Engineer: The residue that catches my eye is a glutamate on one of the target's helices, a negative charge amid leucines and isoleucines. The target is a DUF5615 domain-containing protein from a Candidatus Bathyarchaeota archaeon, and the binder is a nanobody.

Target sequence: MAEYPPRGMKNRELASLTIRKRYVLLTRDRDFANTIMYPPKQFHGIIVLNIHPPKAEKLIRGIESLLAKVKDYEGKLIIVKDGSFEIIEDKS

Starting nanobody: QVQLVESGGGSVQPGGSLRLSCVVSGYTSSISSTGWFRQVPGKGLEWVSGIRRSNDYTYYADSVKGRFTISQDNAKNTVYLQMNSLKPEDTAMYYCAAYEILFSLMLLRVYWGKGTQVTVSS

Modelled complex:
Amino acid sequence: MAEYPPRGMKNRELASLTIRKRYVLLTRDRDFANTIMYPPKQFHGIIVLNIHPPKAEKLIRGIESLLAKVKDYEGKLIIVKDGSFEIIEDKS
Amino acid sequence: QVQLVESGGGSVQPGGSLRLSCVVSGYTSSISSTGWFRQVPGKGLEWVSGIRRSNDYTYYADSVKGRFTISQDNAKNTVYLQMNSLKPEDTAMYYCAAYEILFSLMLLRVYWGKGTQVTVSS
């Protein structure tokens, strides 16, 4: 059985893609909340979804609730929960 | 590339109706949903309604449920908000937004319109 590449390798490729394309990174993977590994200053926004169950409807509603409160995502790390969110690395 | 232009705002008496339009130019297949937001001066944005492009699934904030109807005409790249039984508290700048949500790629991009004013007063 071939070993799957370390998760950090895939995550770094994803990070590079979002930075290059100027996308907001949207993930359920809590590794992206590690500000040493993924400094929010280098990104155009990091959104980590901590919503259960992770049905598409609930995830979209969490994103829409966030969009109502935050218009600028640059350099921010945001944890989205059921009915709330927290901004962790906001650069004002 | 993707641009959103709202129209249909205006002044109306309480109990009146307005229909907002949001025309999306440069539309891509990656746009999964659109929504309407509103902002009262001095307050933050409030989510109003959303619609999923693929299946027309609609959803509403409690404050507008039963009075507002979101719809879309994908052939015209247009999303509508029919607003009935308008109240003074519905007075706001209304914005449409389109979302590229690619869960398989973990990407989000949001496009905003410039807004259209709705004023409800006697």

Analyst: That is the target's E64, numbering sequentially along each chain. Every structure and binding effect here comes from computation, not measurement. The binder's framework and CDR2 face that helix, while CDR3 extends to the target's V24 and the adjoining strand. Each round is compared with the working design, the best so far.

Engineer: What does F103→Y in CDR3 do?

Analyst: It is predicted to impair binding. The binder's F103 rests against the target's L59, I60 and I63, where a hydroxyl might be unwelcome. The variant has no reliable pose, so that remains a guess.

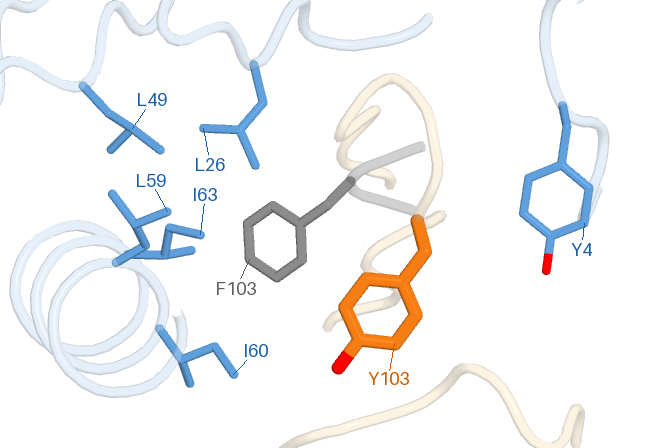
F103→Y near the target's L59, I60 and I63, with the old side chain gray, the new one orange and target residues blue. The close-ups each come from a single predicted structure, whose polar contacts are dashed; the text counts only contacts that most of the models share.

Engineer: And S33→G + R52→G + L108→A, one in each CDR?

Analyst: The calculation disfavors them, and no convincing pose emerges. The binder's S33 and R52 only graze the target, but L108 packs against the target's V24, L26 and I63 and forms a backbone hydrogen bond with V24. Trimming it to alanine is a plausible cost, though not isolated here.

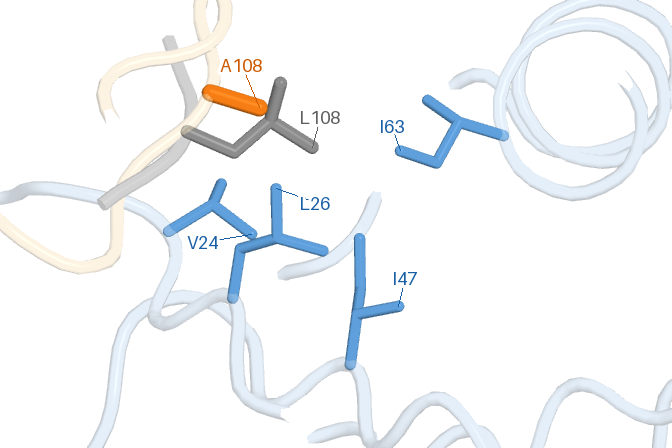
L108→A beside the target's V24, L26 and I63.

Engineer: What about G50→F + Y59→W in CDR2, with L108→V?

Analyst: This variant is predicted to bind worse, with its placement uncertain. A ring at binder position 50 could crowd the target's E64, tryptophan removes the tyrosine hydroxyl that can bond to E64, and valine shortens the side chain at 108. Any could contribute.

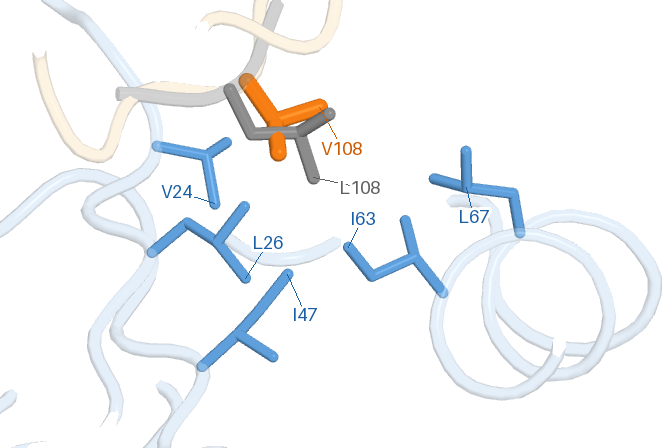
L108→V with the target's V24, L26, I63 and L67.

Engineer: How does Y59→R + S104→G + M106→Q fare?

Analyst: The modelled interface improves greatly, and this becomes the working design. The binder's R59 replaces a hydrogen bond to the target's E64 with a salt bridge. Q106 keeps methionine's packing on the target's L14 and T27 and its backbone bond to L26, while adding a hydrogen bond to T27. Neither residue at binder position 104 makes steady contact. Better polar pairing may explain the gain, but the credit belongs to the set.

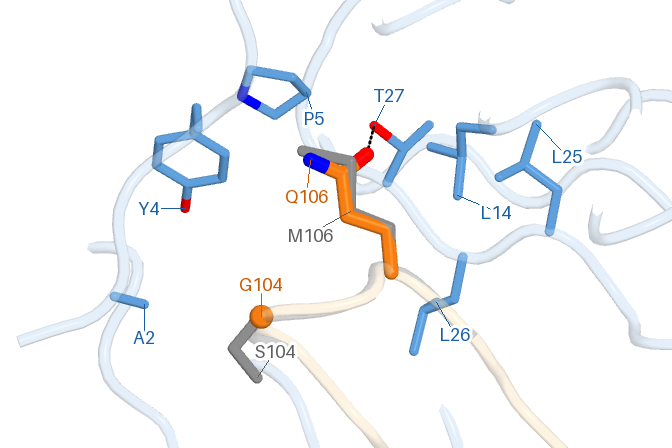
M106→Q and S104→G near the target's P5, L14, L26 and T27.

Engineer: What comes of Y99→N + Q106→G + L107→V, all in CDR3?

Analyst: Predicted binding is much worse, and the nanobody adopts a different pose. Its Y99 bonds to the target's E64 and packs on L67, whereas N99 ends up at the target's N34 and I36. Binder positions 106 and 107 lose their steady contacts, suggesting that too many anchors go at once.

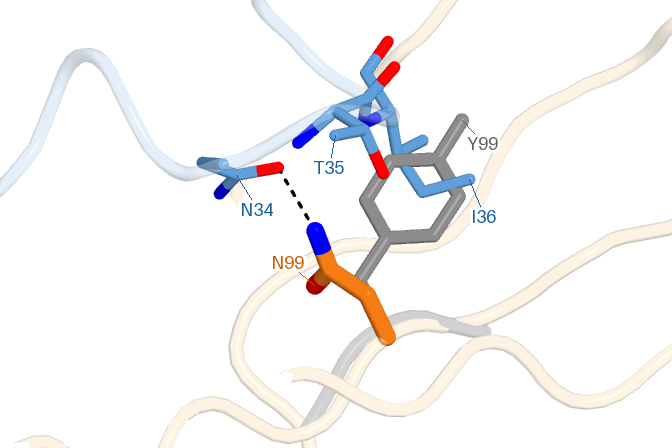
Y99→N with the target's N34, T35 and I36, the old binder overlaid on the new pose.

Engineer: And L105→Y by itself?

Analyst: It is favored by the calculation and joins the working design. The binder's leucine only brushes the target's L14, while tyrosine settles against L26, L49, L59 and I63. Covering that hydrophobic patch probably helps. The binder's R59 also gains packing on the target's I60.

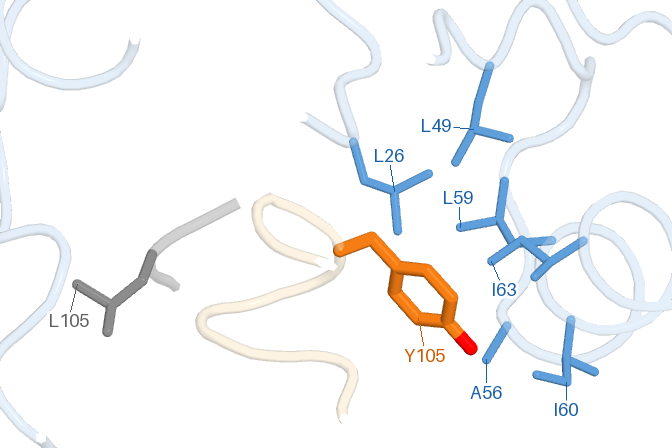
L105→Y among the target's L26, L49, L59 and I63, the old binder overlaid on the new pose.

Engineer: What does L107→V do alone?

Analyst: Predicted binding is essentially unchanged, so leucine stays. Valine keeps contact with the target's Y23 but not P5, and the binder's R109 loses its hydrogen bond to the backbone of the target's K21. Those lost contacts appear dispensable.

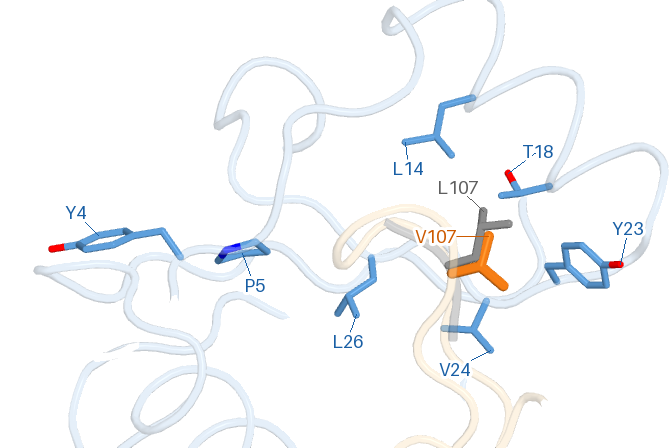
L107→V near the target's P5 and Y23.

Engineer: How about Y105→F + L107→P + R109→A?

Analyst: The modelled interface deteriorates sharply, and the pose shifts. The binder's F105 leaves the hydrophobic patch for the target's L14, and A109 loses arginine's contacts with the target's K21 and Y23. P107 still meets Y23, but proline may distort the loop. New CDR2 bonds to the target's E57 do not compensate, and the missing hydroxyl cannot be singled out.

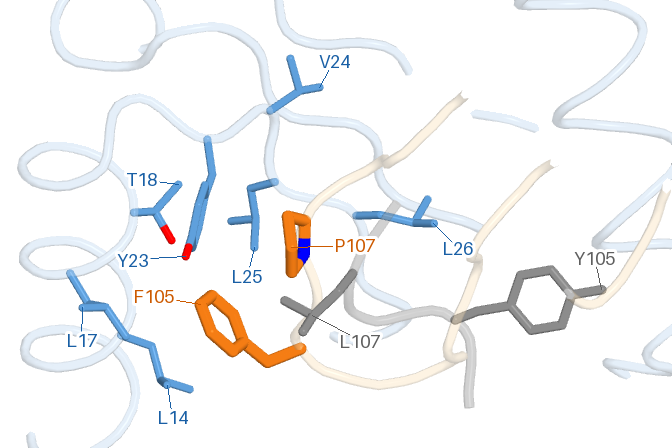
Y105→F and L107→P near the target's L14, Y23 and L26, the old binder overlaid on the new pose.

Engineer: And I101→L, also in CDR3?

Analyst: That is predicted to impair binding. Either side chain only skims the target's L26, I60 and I63, so the contacts do not explain it.

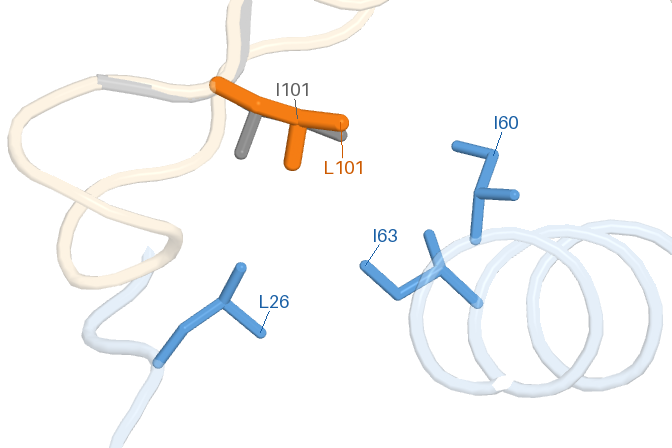
I101→L beside the target's L26, I60 and I63.

Engineer: What happens with Y99→L + F103→R + R109→D?

Analyst: The calculation strongly disfavors it. The binder's L99 retains hydrophobic contact with the target's L67 but cannot hydrogen-bond to E64. R103 finds no steady partner, and D109 loses the bond to the target's K21 backbone and hardly reaches Y23. Trading a polar anchor for unpaired charges could be the problem.

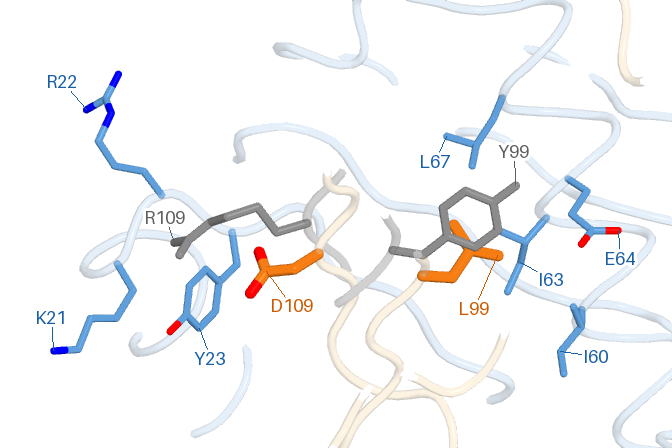
Y99→L and R109→D with the target's K21, Y23, E64 and L67.

Engineer: What about S54→N in CDR2?

Analyst: The prediction hardly moves, and serine is kept. Neither residue touches the target steadily, which fits a position outside the interface.

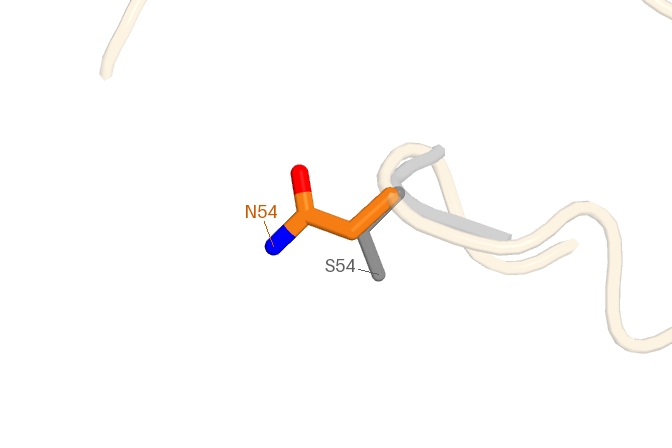
S54→N, with no target residue close enough to be drawn.

Engineer: How does Y105→L + Q106→M + L108→Y turn out?

Analyst: It is predicted to bind far worse. The backbone bond to the target's L26 passes from binder residue 106 to 105, and M106 moves toward the target's L17, T18 and Y23. The binder's Y108 packs on Y23 but lacks the backbone bond to V24. CDR3 seems to slip out of register, also giving up Y105's packing.

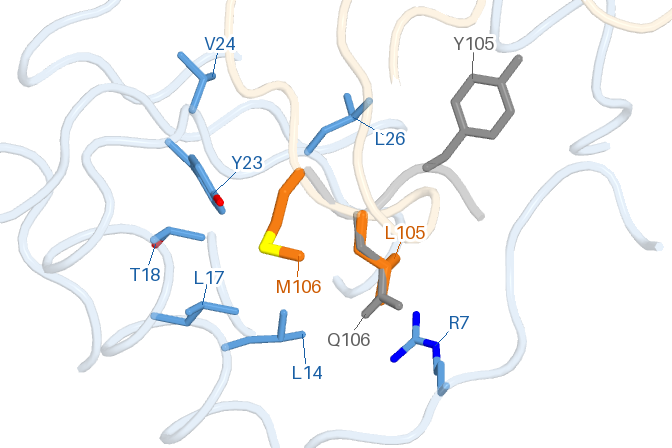
Q106→M and Y105→L near the target's L14, L17, T18, Y23 and L26.

Engineer: And Y57→L in CDR2, as part of Y57→L + I101→L + L107→V?

Analyst: Together they are predicted to improve binding, and all enter the working design. The binder's L57 packs on the target's E57 as tyrosine does, L101 on I63, and V107 on Y23. The binder's R52 and R59 gain salt bridges to E57, perhaps because leucine leaves more room. Separately, I101→L is disfavored and L107→V neutral, which points to Y57→L or a joint effect, but Y57→L is not tested alone.

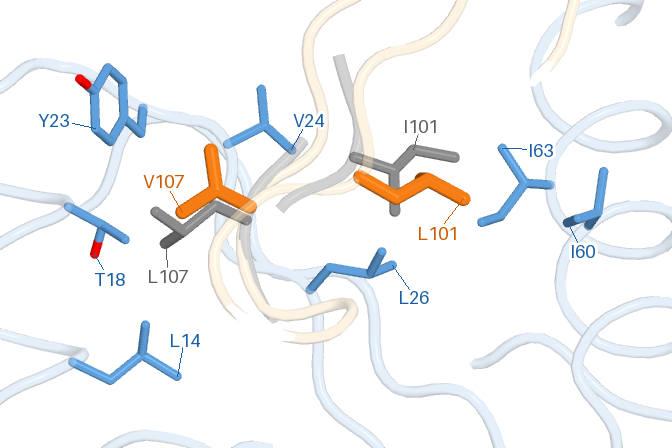
L107→V and I101→L with the target's Y23, L26, I60 and I63.

Engineer: What does G104→I do?

Analyst: The modelled interface deteriorates markedly, so glycine stays. It lies lightly against the target's P5 and P6, whereas isoleucine packs on R7, and the binder's Y105 loses contact with the target's L59. A bulky, branched residue may bend the loop enough to unseat its neighbor.

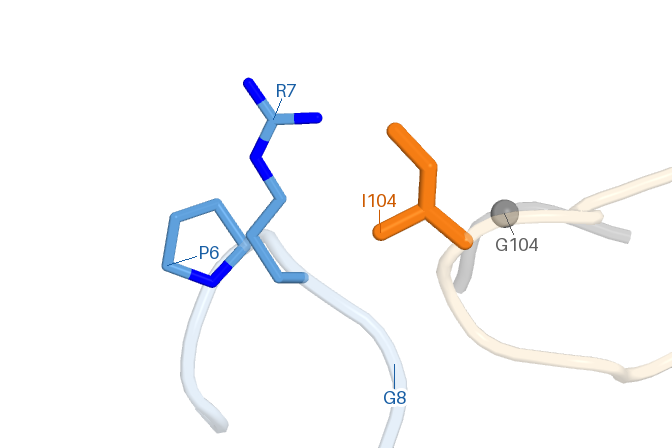
G104→I beside the target's P6, R7 and G8.

Engineer: What about R59→K + Y99→D + R109→K?

Analyst: They are predicted to impair binding severely, leaving no trustworthy pose. Lysine keeps the charge at both binder positions but lacks arginine's broad hydrogen-bonding head. Aspartate at 99 would put a negative charge where tyrosine bonds to the target's E64. Repulsion is plausible, though the effects cannot be separated.

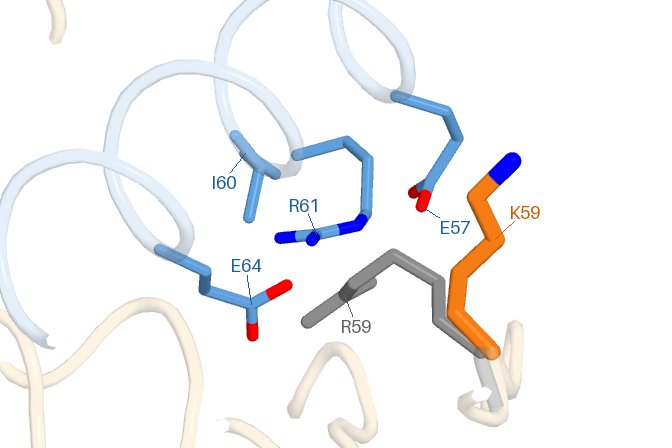
R59→K near the target's E57, R61 and E64, the variant overlaid on the earlier design's pose.

Engineer: And L108→V on its own?

Analyst: It is heavily disfavored by the calculation. Valine still touches the target's L26 and I63 but loses both packing and the backbone bond with V24, despite added contacts elsewhere. Leucine's reach may be what holds this stretch of CDR3 in place, consistent with the disfavored variants carrying alanine or tyrosine here.

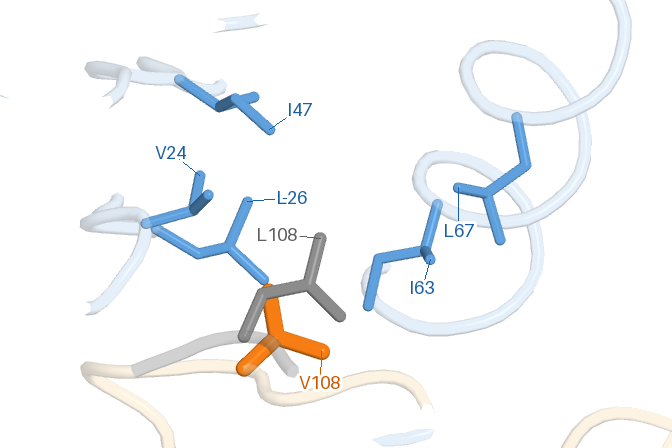
L108→V among the target's V24, L26, I47 and I63.

Engineer: What does the reversion R59→Y do?

Analyst: Predicted binding becomes much worse. The binder's arginine forms salt bridges with the target's E57 and E64, while tyrosine merely packs on E57 and R61. This isolates the arginine's value in the working design, most likely as a positive charge between acidic residues.

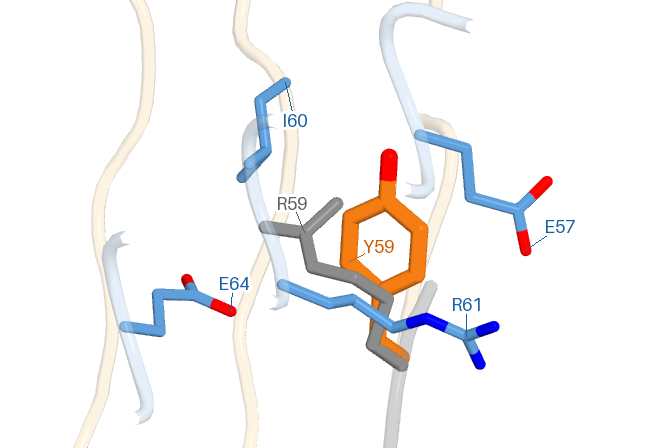
R59→Y with the target's E57, I60, R61 and E64.

Engineer: And L57→M?

Analyst: The calculation sees little difference, and leucine remains. Both pack on the target's E57, so either aliphatic side chain appears to serve.

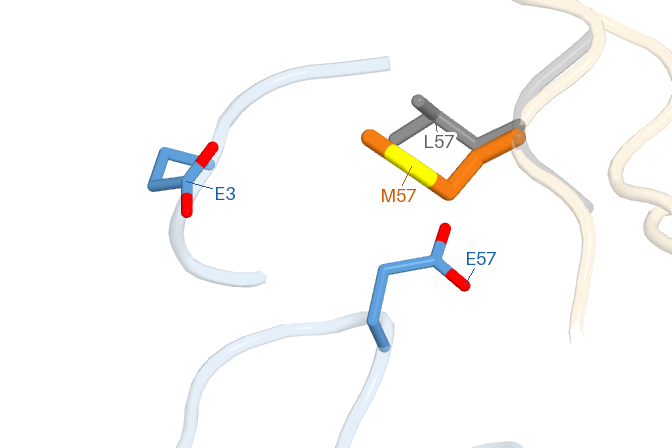
L57→M near the target's E3 and E57.

Engineer: How does L57→Y + R59→Y + Y105→L fare?

Analyst: The modelled interface deteriorates greatly, and the pose moves. The binder's Y57 hydrogen-bonds to the target's R61, and Y59 to E64, but R59's salt bridges vanish. L105 keeps the target's L59 and loses P5, while the binder's R52 approaches the like-charged R61 of the target. Losing R59 could account for much of this, given its effect alone.

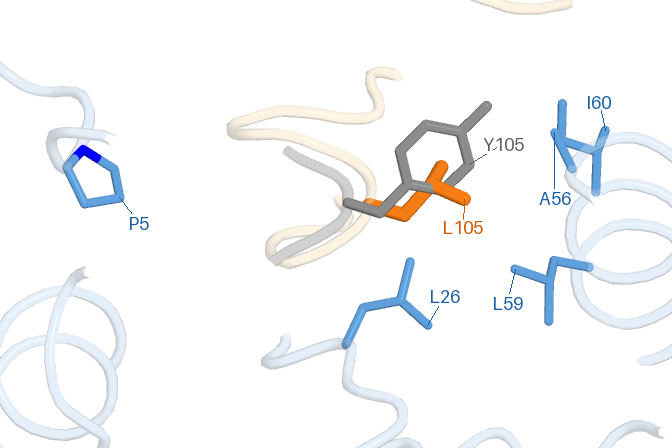
Y105→L near the target's P5, L26 and L59.

Engineer: Which design comes out best overall?

Analyst: The one carrying Y57→L + Y59→R + I101→L + S104→G + L105→Y + M106→Q + L107→V. It is predicted to bind far better than the start, with a confidently modelled interface.

Final nanobody: QVQLVESGGGSVQPGGSLRLSCVVSGYTSSISSTGWFRQVPGKGLEWVSGIRRSNDLTRYADSVKGRFTISQDNAKNTVYLQMNSLKPEDTAMYYCAAYELLFGYQVLRVYWGKGTQVTVSS

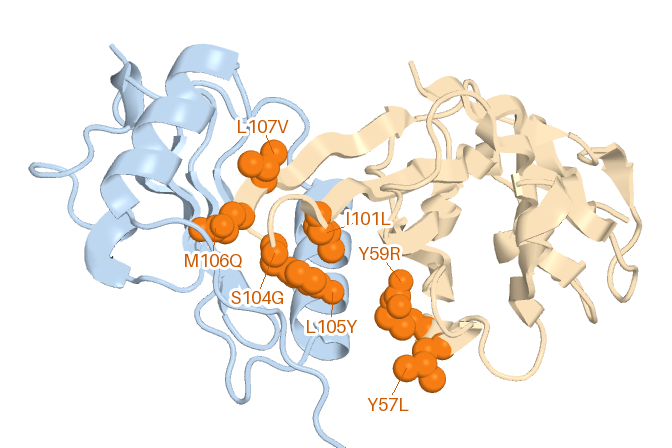
The final complex, with the target pale blue, the binder pale orange and side chains that differ from the start as orange spheres.

Engineer: So what does this target want from a binder?

Analyst: The predictions favor positive charge facing the target's E57 and E64, above all arginine at binder position 59, with R52 also pairing with E57. The binder's Y99 supplies a hydroxyl for E64 and a ring for L67, while framework residues F37, L45 and W47 cover the same helix.

In CDR3, they favor leucine at 108, packed on the target's V24, L26 and I63, and backbone bonds from binder positions 106 and 108 to L26 and V24. Tyrosine is preferred to leucine at 105, glycine to isoleucine at 104, and phenylalanine to tyrosine at 103. Glutamine at 106 fits, though its support comes only from combined substitutions.

The binder tolerates asparagine at 54, methionine at 57 and valine at 107. The calculations argue against removing the charge at 59, shortening 108 or adding bulk at 104, and, less directly, against replacing Y99 or pulling CDR3 out of register with the target's strand.